Fitting an antibody to a Bacillus DUF1659 protein

How can one set of antibody loops satisfy a surface that is partly oily and partly charged? This site, on a DUF1659 domain-containing protein from an unclassified Bacillus, sets leucines and alanines on a helix beside strands bearing lysines and exposed backbone. Covering nonpolar groups is favorable, but burying polar ones without partners has a cost.

Target sequence: MMAMEVFKQSSMKLKFETGVDELGRPVYKSKTYAYVKNEATVDQVKQAADALGSLSTLPLGAIERSENFEII

Starting antibody Fv: VH: EVKLEESGGGLVQPGGSMKLSCAASGFTFSDYDMDWVRQSPEKGLEWVAEIWEKSYNYATNYAESVKGRFTISRDDSRSVVYLQMNNLKPEDTGIYYCTGEELQYWGQGTTLTVSS VL: DIVLTQSPASLAVSLGQRATISCRASESFLGVILNQPNWFQQKAGQPPKFLIYATDNLASGVPARFSGSGSGTDFSLIIHPVEEDDTAVYFCQQELAFIYTFGGGTKLEIK

The two are predicted to dock like this:
């Protein structure tokens, strides 16, 4: 029996700029949306993240995606 | 035991100002974001403002209905969060709750009445 | 942009029966981000109490007769069996990009 990758969970992290540190580097606060659909494309994720980011008064600095799979 | 105790509510005329305080105890106050939520019969529960904890440089967020009029602040050494409310309107009338840990802990509320 | 619409505005349920309270989100997140609303209980003269998080997870100390369900834009709070202590107003709530939105509330009475 061959090993298989079984999708478990996808999340996206929106990193909002909150200010700068002592060295002038950006400081972020992140909001993670833990339930991104299995079949969502990167374009769909980008579009959703931009829409969600537009609800905040803080500038959206980065969008990250994580996926978890079970190996069976 | 987590306790949040609001104070400073009362009667005020339209255009007036009021400052609310919330004393916190029973948790490490400096580790948590703090929020104000208000409640009225007309609008139900309405989130008002949030102030983030120290590691996020005390960043603030406001509901659109209060931006430019309300200011949230905190004093971690005294474990107190404040809400300064200026240019008050009748629609600001309600019970104001101090909340913490993503709305998991709530105080008993303090009542603000904005009326002629 | 996000409106949470609860229905009914009020309901009366016999002791021991099932109460179902609905919450509908006004927007789809382009079919990508699943809504995961929370639920709060508010008894007369008290502040809201955290009841359910992320659709169906019971907060600490909440009895198993409370449950949540739903997906997409349609969600439910279910109380079964209903007890007299459940007389309260129930709110759904969602956080999105650090903005918190509440439903209009549903008053539950035990008849």
């Amino acid at each position: 029996m061959m090993a298989m990758e079984v999708f478990k969970q996808s999340s996206m992290k929106l990193k909002f700029e909150t200010g700068v540190d002592e060295l002038g580097r950006p400081v972020y606060k992140s909001k993670t949306y833990a339930y991104v659909k299995n079949e969502a494309t990167v374009d769909q994720v980008k579009q959703a993240a931009d829409a969600l980011g537009s609800l905040s008064t803080l500038p959206l600095g980065a969008i990250e995606r994580s996926e978890n799979f079970e190996i069976i | 035991e987590v306790k949040l105790e609001e104070s400073g509510g009362g009667l005020v005329q339209p255009g007036g100002s009021m400052k609310l305080s919330c004393a916190a105890s029973g948790f490490t106050f400096s580790d948590y974001d703090m929020d104000w939520v208000r409640q009225s019969p007309e609008k139900g529960l309405e989130w008002v403002a949030e102030i983030w904890e120290k590691s996020y440089n005390y960043a603030t967020n406001y509901a659109e209905s209060v931006k430019g009029r309300f200011t949230i602040s905190r004093d971690d050494s005294r474990s107190v969060v404040y809400l300064q409310m200026n240019n008050l309107k009748p629609e600001d009338t309600g019970i104001y709750y101090c909340t913490g840990e993503e709305l998991q802990y709530w105080g008993q509320g303090t009542t603000l009445t904005v009326s002629s | 942009d996000i409106v949470l619409t609860q229905s009914p505005a009020s309901l009366a349920v016999s002791l021991g029966q099932r109460a179902t309270i609905s919450c509908r989100a006004s927007e789809s997140f382009l079919g990508v981000i699943l809504n995961q609303p929370n639920w709060f209980q508010q008894k007369a003269g008290q502040p809201p109490k955290f009841l359910i998080y992320a659709t169906d997870n019971l907060a600490s100390g909440v009895p198993a007769r409370f449950s949540g369900s739903g997906s997409g834009t349609d969600f439910s709070l279910i109380i079964h069996p209903v007890e007299e202590d459940d007389t309260a107003v129930y709110f759904c709530q969602q956080e999105l990009a650090f903005i918190y939105t509440f439903g209009g509330g549903t008053k539950l009475e035990i008849k």

Numbering runs sequentially along each chain. The structures and binding effects described here are a prediction model's estimates, presumably reasonable but never measured. Each trial mutates the template, meaning the best design so far, and is compared with it.

What happens with threonine in place of heavy-chain Ala59 (CDR-H2) and serine in place of light-chain Ala97 (CDR-L3)?

Result: Predicted affinity holds steady, and the template stays. Ser97 keeps alanine's backbone hydrogen bond to target Tyr33, adds one to the backbone of target Leu52 and contacts target Leu55. Thr59 only grazes target Thr18, where alanine packed, so gain and loss may cancel.

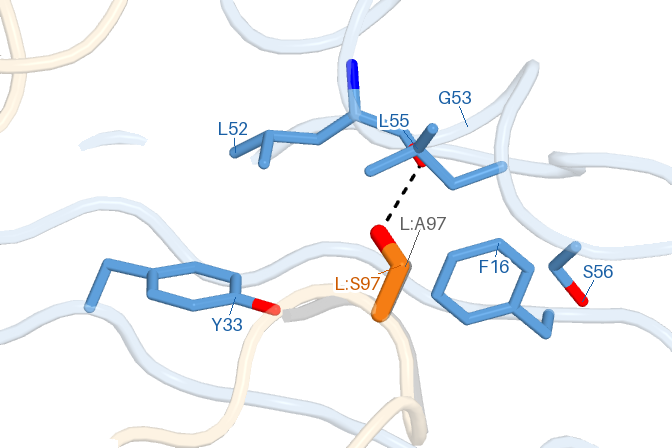
Serine (new, orange) in place of light-chain Ala97 (old, gray), near target Tyr33, Leu52 and Leu55 (blue). Here and below, any dashes link polar atoms that lie close in one sampled model; the description keeps to bonds found in a majority of the models.

What about tyrosine in place of heavy-chain Trp52 (CDR-H2) and methionine in place of light-chain Glu95 (CDR-L3)?

Result: Predicted affinity is little changed. Tyrosine covers target Thr18, Lys29 and Leu58 as tryptophan did. Methionine still lies against target Lys31 but cannot form glutamate's salt bridge, which appears dispensable in this pairing.

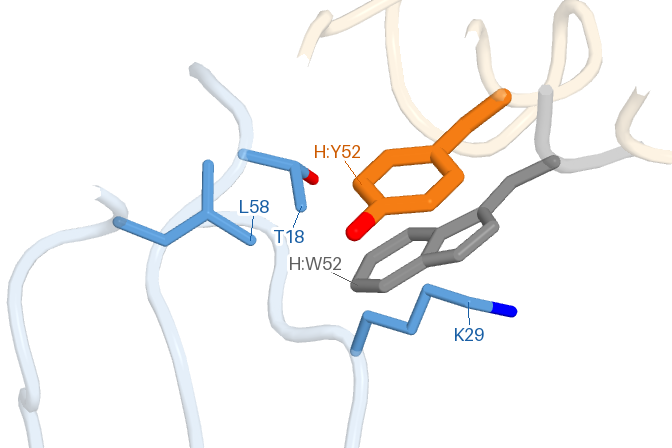
Tyrosine in place of heavy-chain Trp52, with target Thr18, Lys29 and Leu58.

How does valine fare in place of light-chain Ile99, in CDR-L3?

Result: Predicted affinity stays about level. Isoleucine rests on target Leu55, but the shorter valine cannot be placed reliably, so its contacts are unknown.

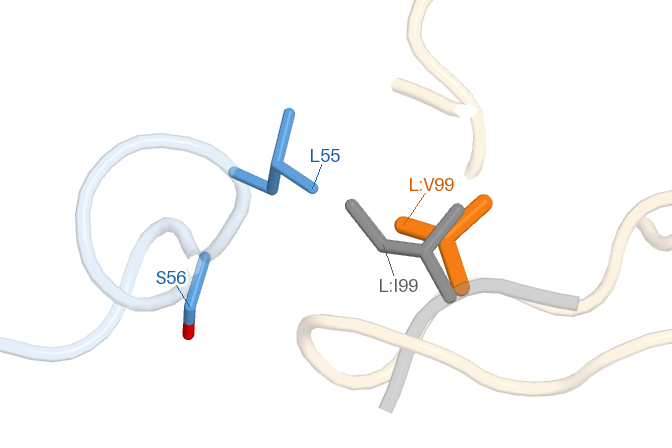
Valine in place of light-chain Ile99, laid onto the earlier design's pose, with target Leu55 and Ser56.

What does isoleucine do in place of light-chain Leu30, in CDR-L1?

Result: There is no real change in predicted affinity. Leucine brushes target Ala48, whereas its isomer packs against target Leu52 on the same helix, with no evident benefit.

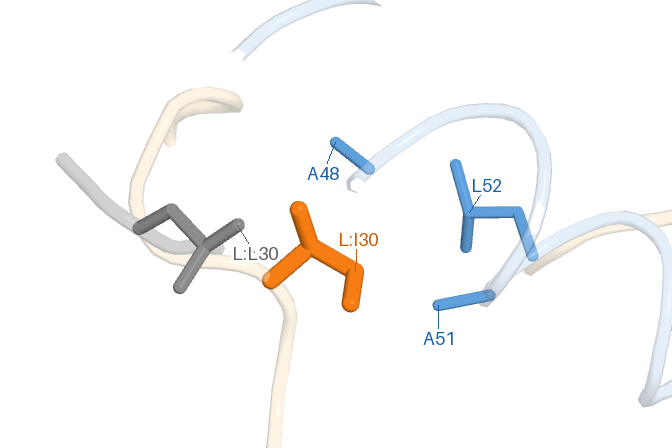
Isoleucine in place of light-chain Leu30, with the old binder laid onto the new pose, beside target Ala48, Ala51 and Leu52.

What follows from glycine in place of light-chain Leu34, in CDR-L1?

Result: Predicted affinity rises sharply, and this becomes the template. Leucine packed against target Tyr35 and Lys37 and made a backbone hydrogen bond with that tyrosine, which glycine hardly reaches. Meanwhile, light-chain Phe29 gains contact with target Ala48. Glycine allows backbone angles that other residues resist, so it may let the whole loop settle better.

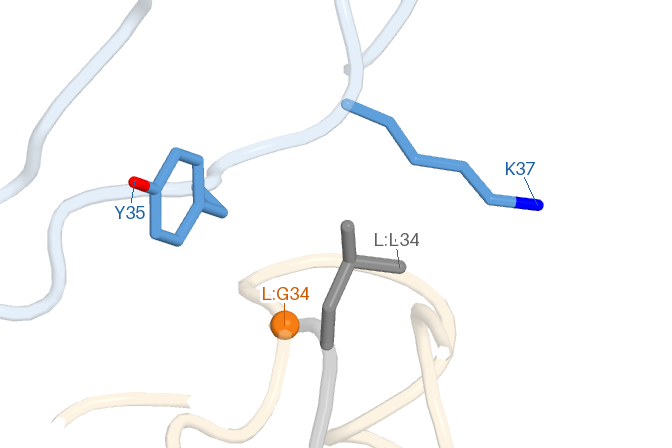
Glycine in place of light-chain Leu34, with target Tyr35 and Lys37.

How does tyrosine fare in place of light-chain Phe98, in CDR-L3?

Result: Predicted affinity falls steeply. Both rings lie against target Phe16, Lys29 and Lys31, and tyrosine adds a hydrogen bond to the backbone of target Ser30. The contacts do not explain the loss, though shedding water from the hydroxyl may cost more than that bond repays.

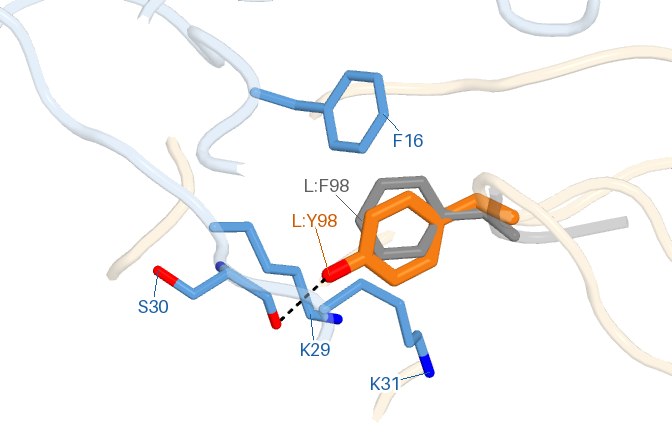
Tyrosine in place of light-chain Phe98, with target Phe16, Lys29, Ser30 and Lys31.

What happens with threonine in place of heavy-chain Asn57 (CDR-H2) and alanine in place of light-chain Val32 (CDR-L1)?

Result: Predicted affinity decreases greatly. Threonine hydrogen-bonds to the target backbone at Thr18, where asparagine bonded at Val20, and contacts target Gly19 and Val27. Alanine keeps the backbone bond with target Lys37 but loses valine's contact with target Gln44. Light-chain Phe29 and Ile2 also lose helix contacts. Either mutation could be responsible.

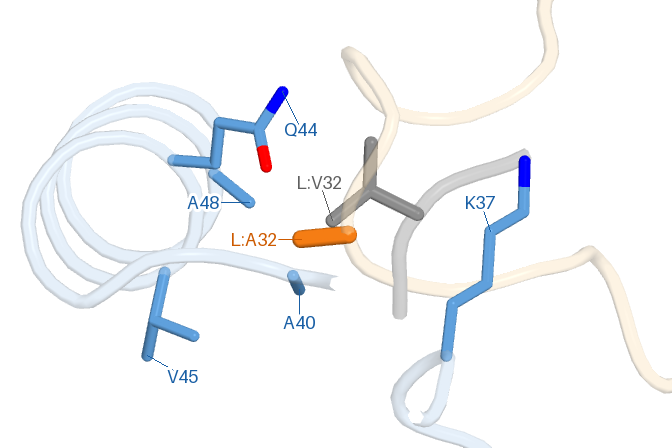
Alanine in place of light-chain Val32, with target Lys37, Gln44 and Ala48.

What about methionine in place of light-chain Ile33 and tryptophan in place of light-chain Gly34, both in CDR-L1?

Result: Predicted affinity falls a long way. Methionine retains packing on target Met12, Tyr33 and Val36, but loses isoleucine's reach to target Ala48 and Leu52 and its backbone bond with target Val36. Tryptophan restores the contacts leucine once made. Poorer helix coverage and a stiffer loop are both plausible causes.

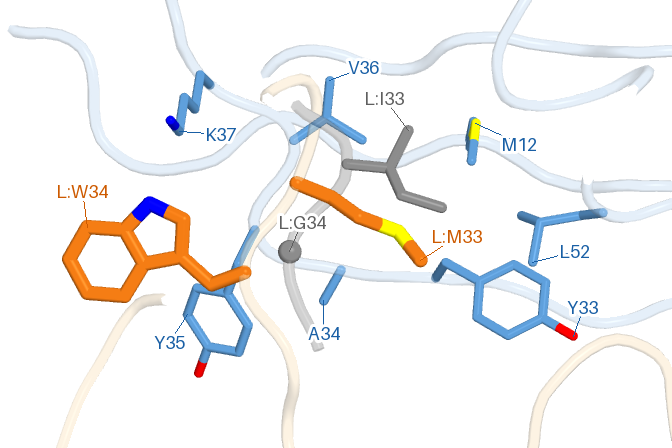
Methionine and tryptophan in place of light-chain Ile33 and Gly34, with target Met12, Tyr33, Tyr35 and Leu52.

What does tryptophan do in place of light-chain Phe98?

Result: Predicted affinity is essentially unmoved, and phenylalanine stays. The larger ring keeps the same target partners and also touches target Ser30. Size alone therefore seems an unlikely reason for the predicted loss with tyrosine.

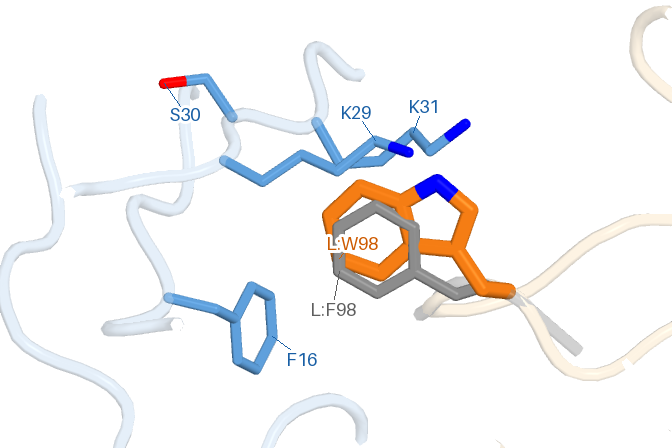
Tryptophan in place of light-chain Phe98, with target Phe16, Lys29, Ser30 and Lys31.

How does aspartate fare in place of heavy-chain Glu102, in CDR-H3?

Result: Predicted affinity remains much the same. Glutamate forms a salt bridge with target Lys31, while the shorter aspartate makes no lasting contact. The bridge may matter little because light-chain Glu95 also pairs with this lysine.

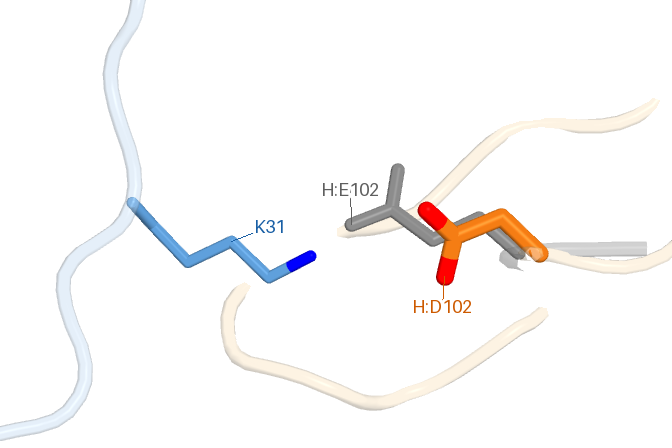
Aspartate in place of heavy-chain Glu102, with target Lys31.

What follows from proline in place of light-chain Gln36, in CDR-L1?

Result: Predicted affinity decreases. Proline still meets target Tyr35 but lacks glutamine's hydrogen bond to the backbone of target Ala34. Light-chain Ile33 also stops packing on target Val36 and Leu52, suggesting that the rigid ring shifts the loop.

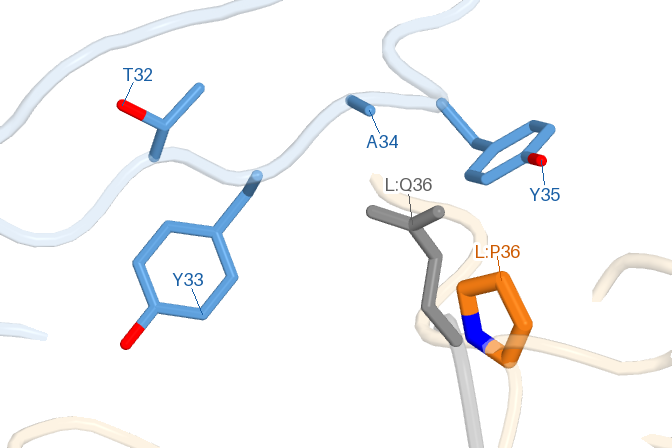
Proline in place of light-chain Gln36, with target Ala34 and Tyr35.

What about isoleucine in place of light-chain Tyr100, in CDR-L3?

Result: A large fall in predicted affinity follows. Tyrosine only skims target Lys31, and isoleucine has no stable target contact. So small a difference explains little; the ring may instead support the antibody's own loops.

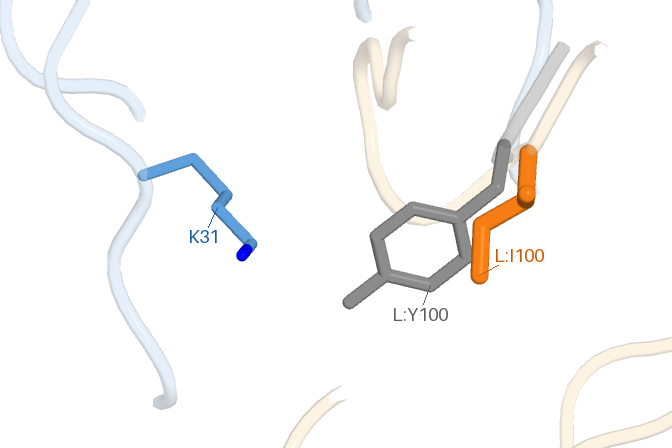
Isoleucine in place of light-chain Tyr100, with target Lys31.

What happens with threonine in place of heavy-chain Trp52 and glutamate in place of light-chain Phe29 (CDR-L1)?

Result: Predicted affinity falls heavily. Threonine just reaches target Lys29, giving up tryptophan's coverage of target Thr18 and Leu58. Phenylalanine covered target Ala48, Ala51 and Leu52, a nonpolar patch that charged glutamate scarcely touches. Both lost rings could contribute.

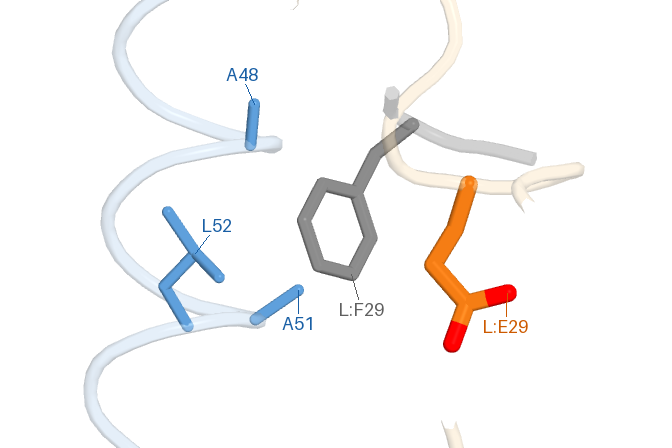
Glutamate in place of light-chain Phe29, with target Ala48, Ala51 and Leu52.

What does tryptophan do in place of both light-chain Glu95 and Phe98?

Result: Predicted affinity decreases sharply. The original residues both meet target Lys31, but neither replacement has a reliable modelled position. Since Trp98 alone is tolerated, suspicion falls on Trp95 or on crowding between the rings. Charge loss seems insufficient, given the earlier trial with methionine.

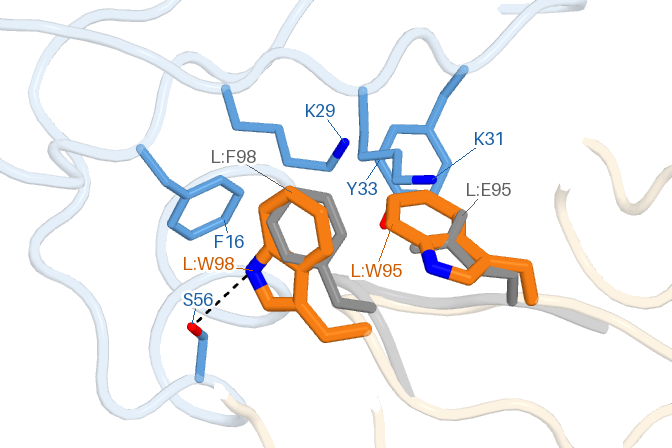
Tryptophans in place of light-chain Glu95 and Phe98, with target Phe16, Lys29, Lys31 and Tyr33.

How does tyrosine fare in place of light-chain Phe29?

Result: There is a steep fall in predicted affinity. The ring stays on target Ala51 and Leu52 but leaves target Ala48, which light-chain Val32 now contacts. This nonpolar helix face probably accommodates a hydroxyl poorly.

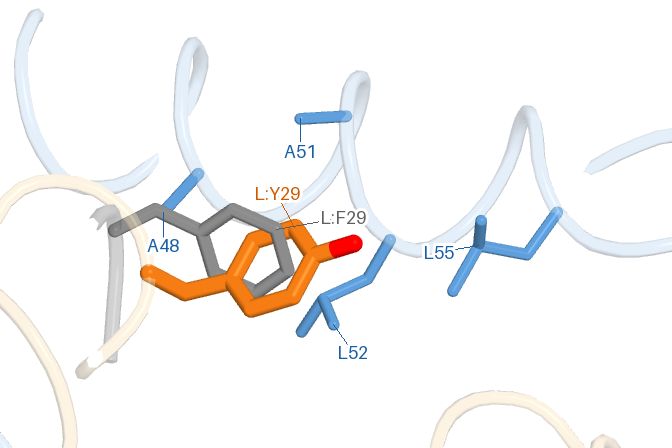
Tyrosine in place of light-chain Phe29, with target Ala48, Ala51, Leu52 and Leu55.

What about tyrosine in place of light-chain Val32 and valine in place of light-chain Gly34?

Result: Predicted affinity decreases markedly. Tyrosine keeps valine's contacts, reaches target Ala40 and hydrogen-bonds to target Gln44, while Val34 packs on target Tyr35. Between them, however, light-chain Ile33 loses its packing on target Val36 and Leu52. Either mutation may unsettle the loop.

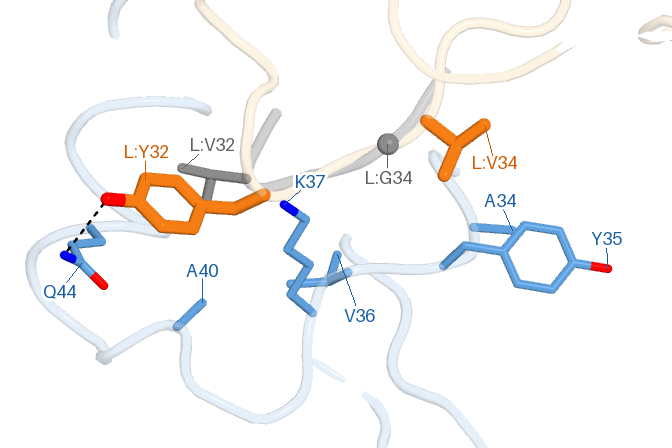
Tyrosine and valine in place of light-chain Val32 and Gly34, with target Tyr35, Lys37, Ala40 and Gln44.

What follows from lysine in place of light-chain Gly34?

Result: Predicted affinity falls far below the template's. Lysine regains packing and a backbone bond with target Tyr35, but light-chain Phe29 loses target Ala48 and light-chain Ile33 loses target Val36. Together with the leucine, tryptophan and valine variants, this suggests that a side chain here costs the loop more than it gains.

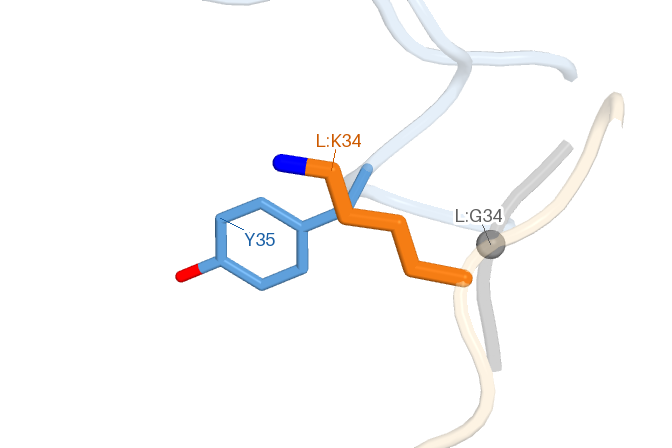
Lysine in place of light-chain Gly34, with target Tyr35.

What happens with phenylalanine in place of heavy-chain Trp52 and proline in place of light-chain Gln36?

Result: Predicted affinity increases, and this becomes the template. Phenylalanine keeps tryptophan's contacts with target Thr18, Lys29 and Leu58. Nearby, heavy-chain Tyr56 gains a backbone hydrogen bond to target Thr18, and heavy-chain Asn57 packs on target Thr18 and Gly19. Proline again gives up the bond to target Ala34. As proline alone is unfavorable, the smaller ring may help by letting CDR-H2 sit closer, but it is not tested separately, and the gain may require the pair.

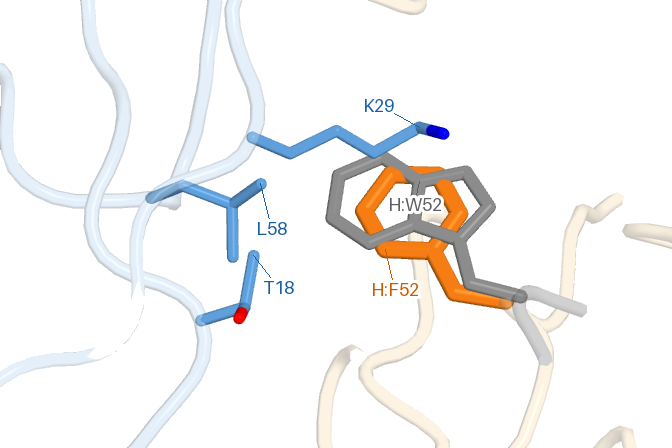
Phenylalanine in place of heavy-chain Trp52, with target Thr18, Lys29 and Leu58.

The best design overall carries heavy-chain Phe52 with light-chain Gly34 and Pro36. Its predicted affinity is far above the starting design's, although confidence in the modelled interface is only moderate.

Final antibody Fv: VH: EVKLEESGGGLVQPGGSMKLSCAASGFTFSDYDMDWVRQSPEKGLEWVAEIFEKSYNYATNYAESVKGRFTISRDDSRSVVYLQMNNLKPEDTGIYYCTGEELQYWGQGTTLTVSS VL: DIVLTQSPASLAVSLGQRATISCRASESFLGVIGNPPNWFQQKAGQPPKFLIYATDNLASGVPARFSGSGSGTDFSLIIHPVEEDDTAVYFCQQELAFIYTFGGGTKLEIK

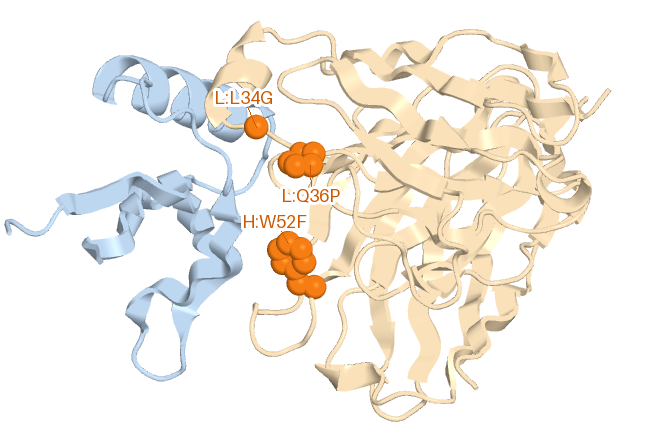
The whole final complex, with the target pale blue, the antibody pale orange and side chains that differ from the start as orange spheres.

What does this target want from a binder? On its helix, the predictions favor nonpolar side chains: phenylalanine at light-chain position 29 over target Ala48, Ala51 and Leu52, with light-chain Ile33, Leu96 and Ile99 covering neighboring hydrophobic surface. They favor glycine at light-chain position 34, with light-chain Val32 retained beside target Lys37 and Gln44.

Along the strands, the predictions favor aromatic rings against the lysines' hydrocarbon stems: phenylalanine or tryptophan at light-chain position 98, and a ring at heavy-chain position 52, best as phenylalanine paired with light-chain Pro36. Heavy-chain Tyr56 and Asn57 add hydrogen bonds to the target strand around Thr18. Heavy-chain Asp33 pairs with target Lys29, while light-chain Glu95 and heavy-chain Glu102 pair with target Lys31, though neither glutamate looks individually essential.

The predictions disfavor tyrosine at light-chain positions 29 and 98, the larger residues tried at light-chain position 34, tryptophans at light-chain positions 95 and 98 together, light-chain Pro36 without its accompanying mutation, and isoleucine in place of light-chain Tyr100. Overall, they favor well-seated loops over extra contacts at any one residue.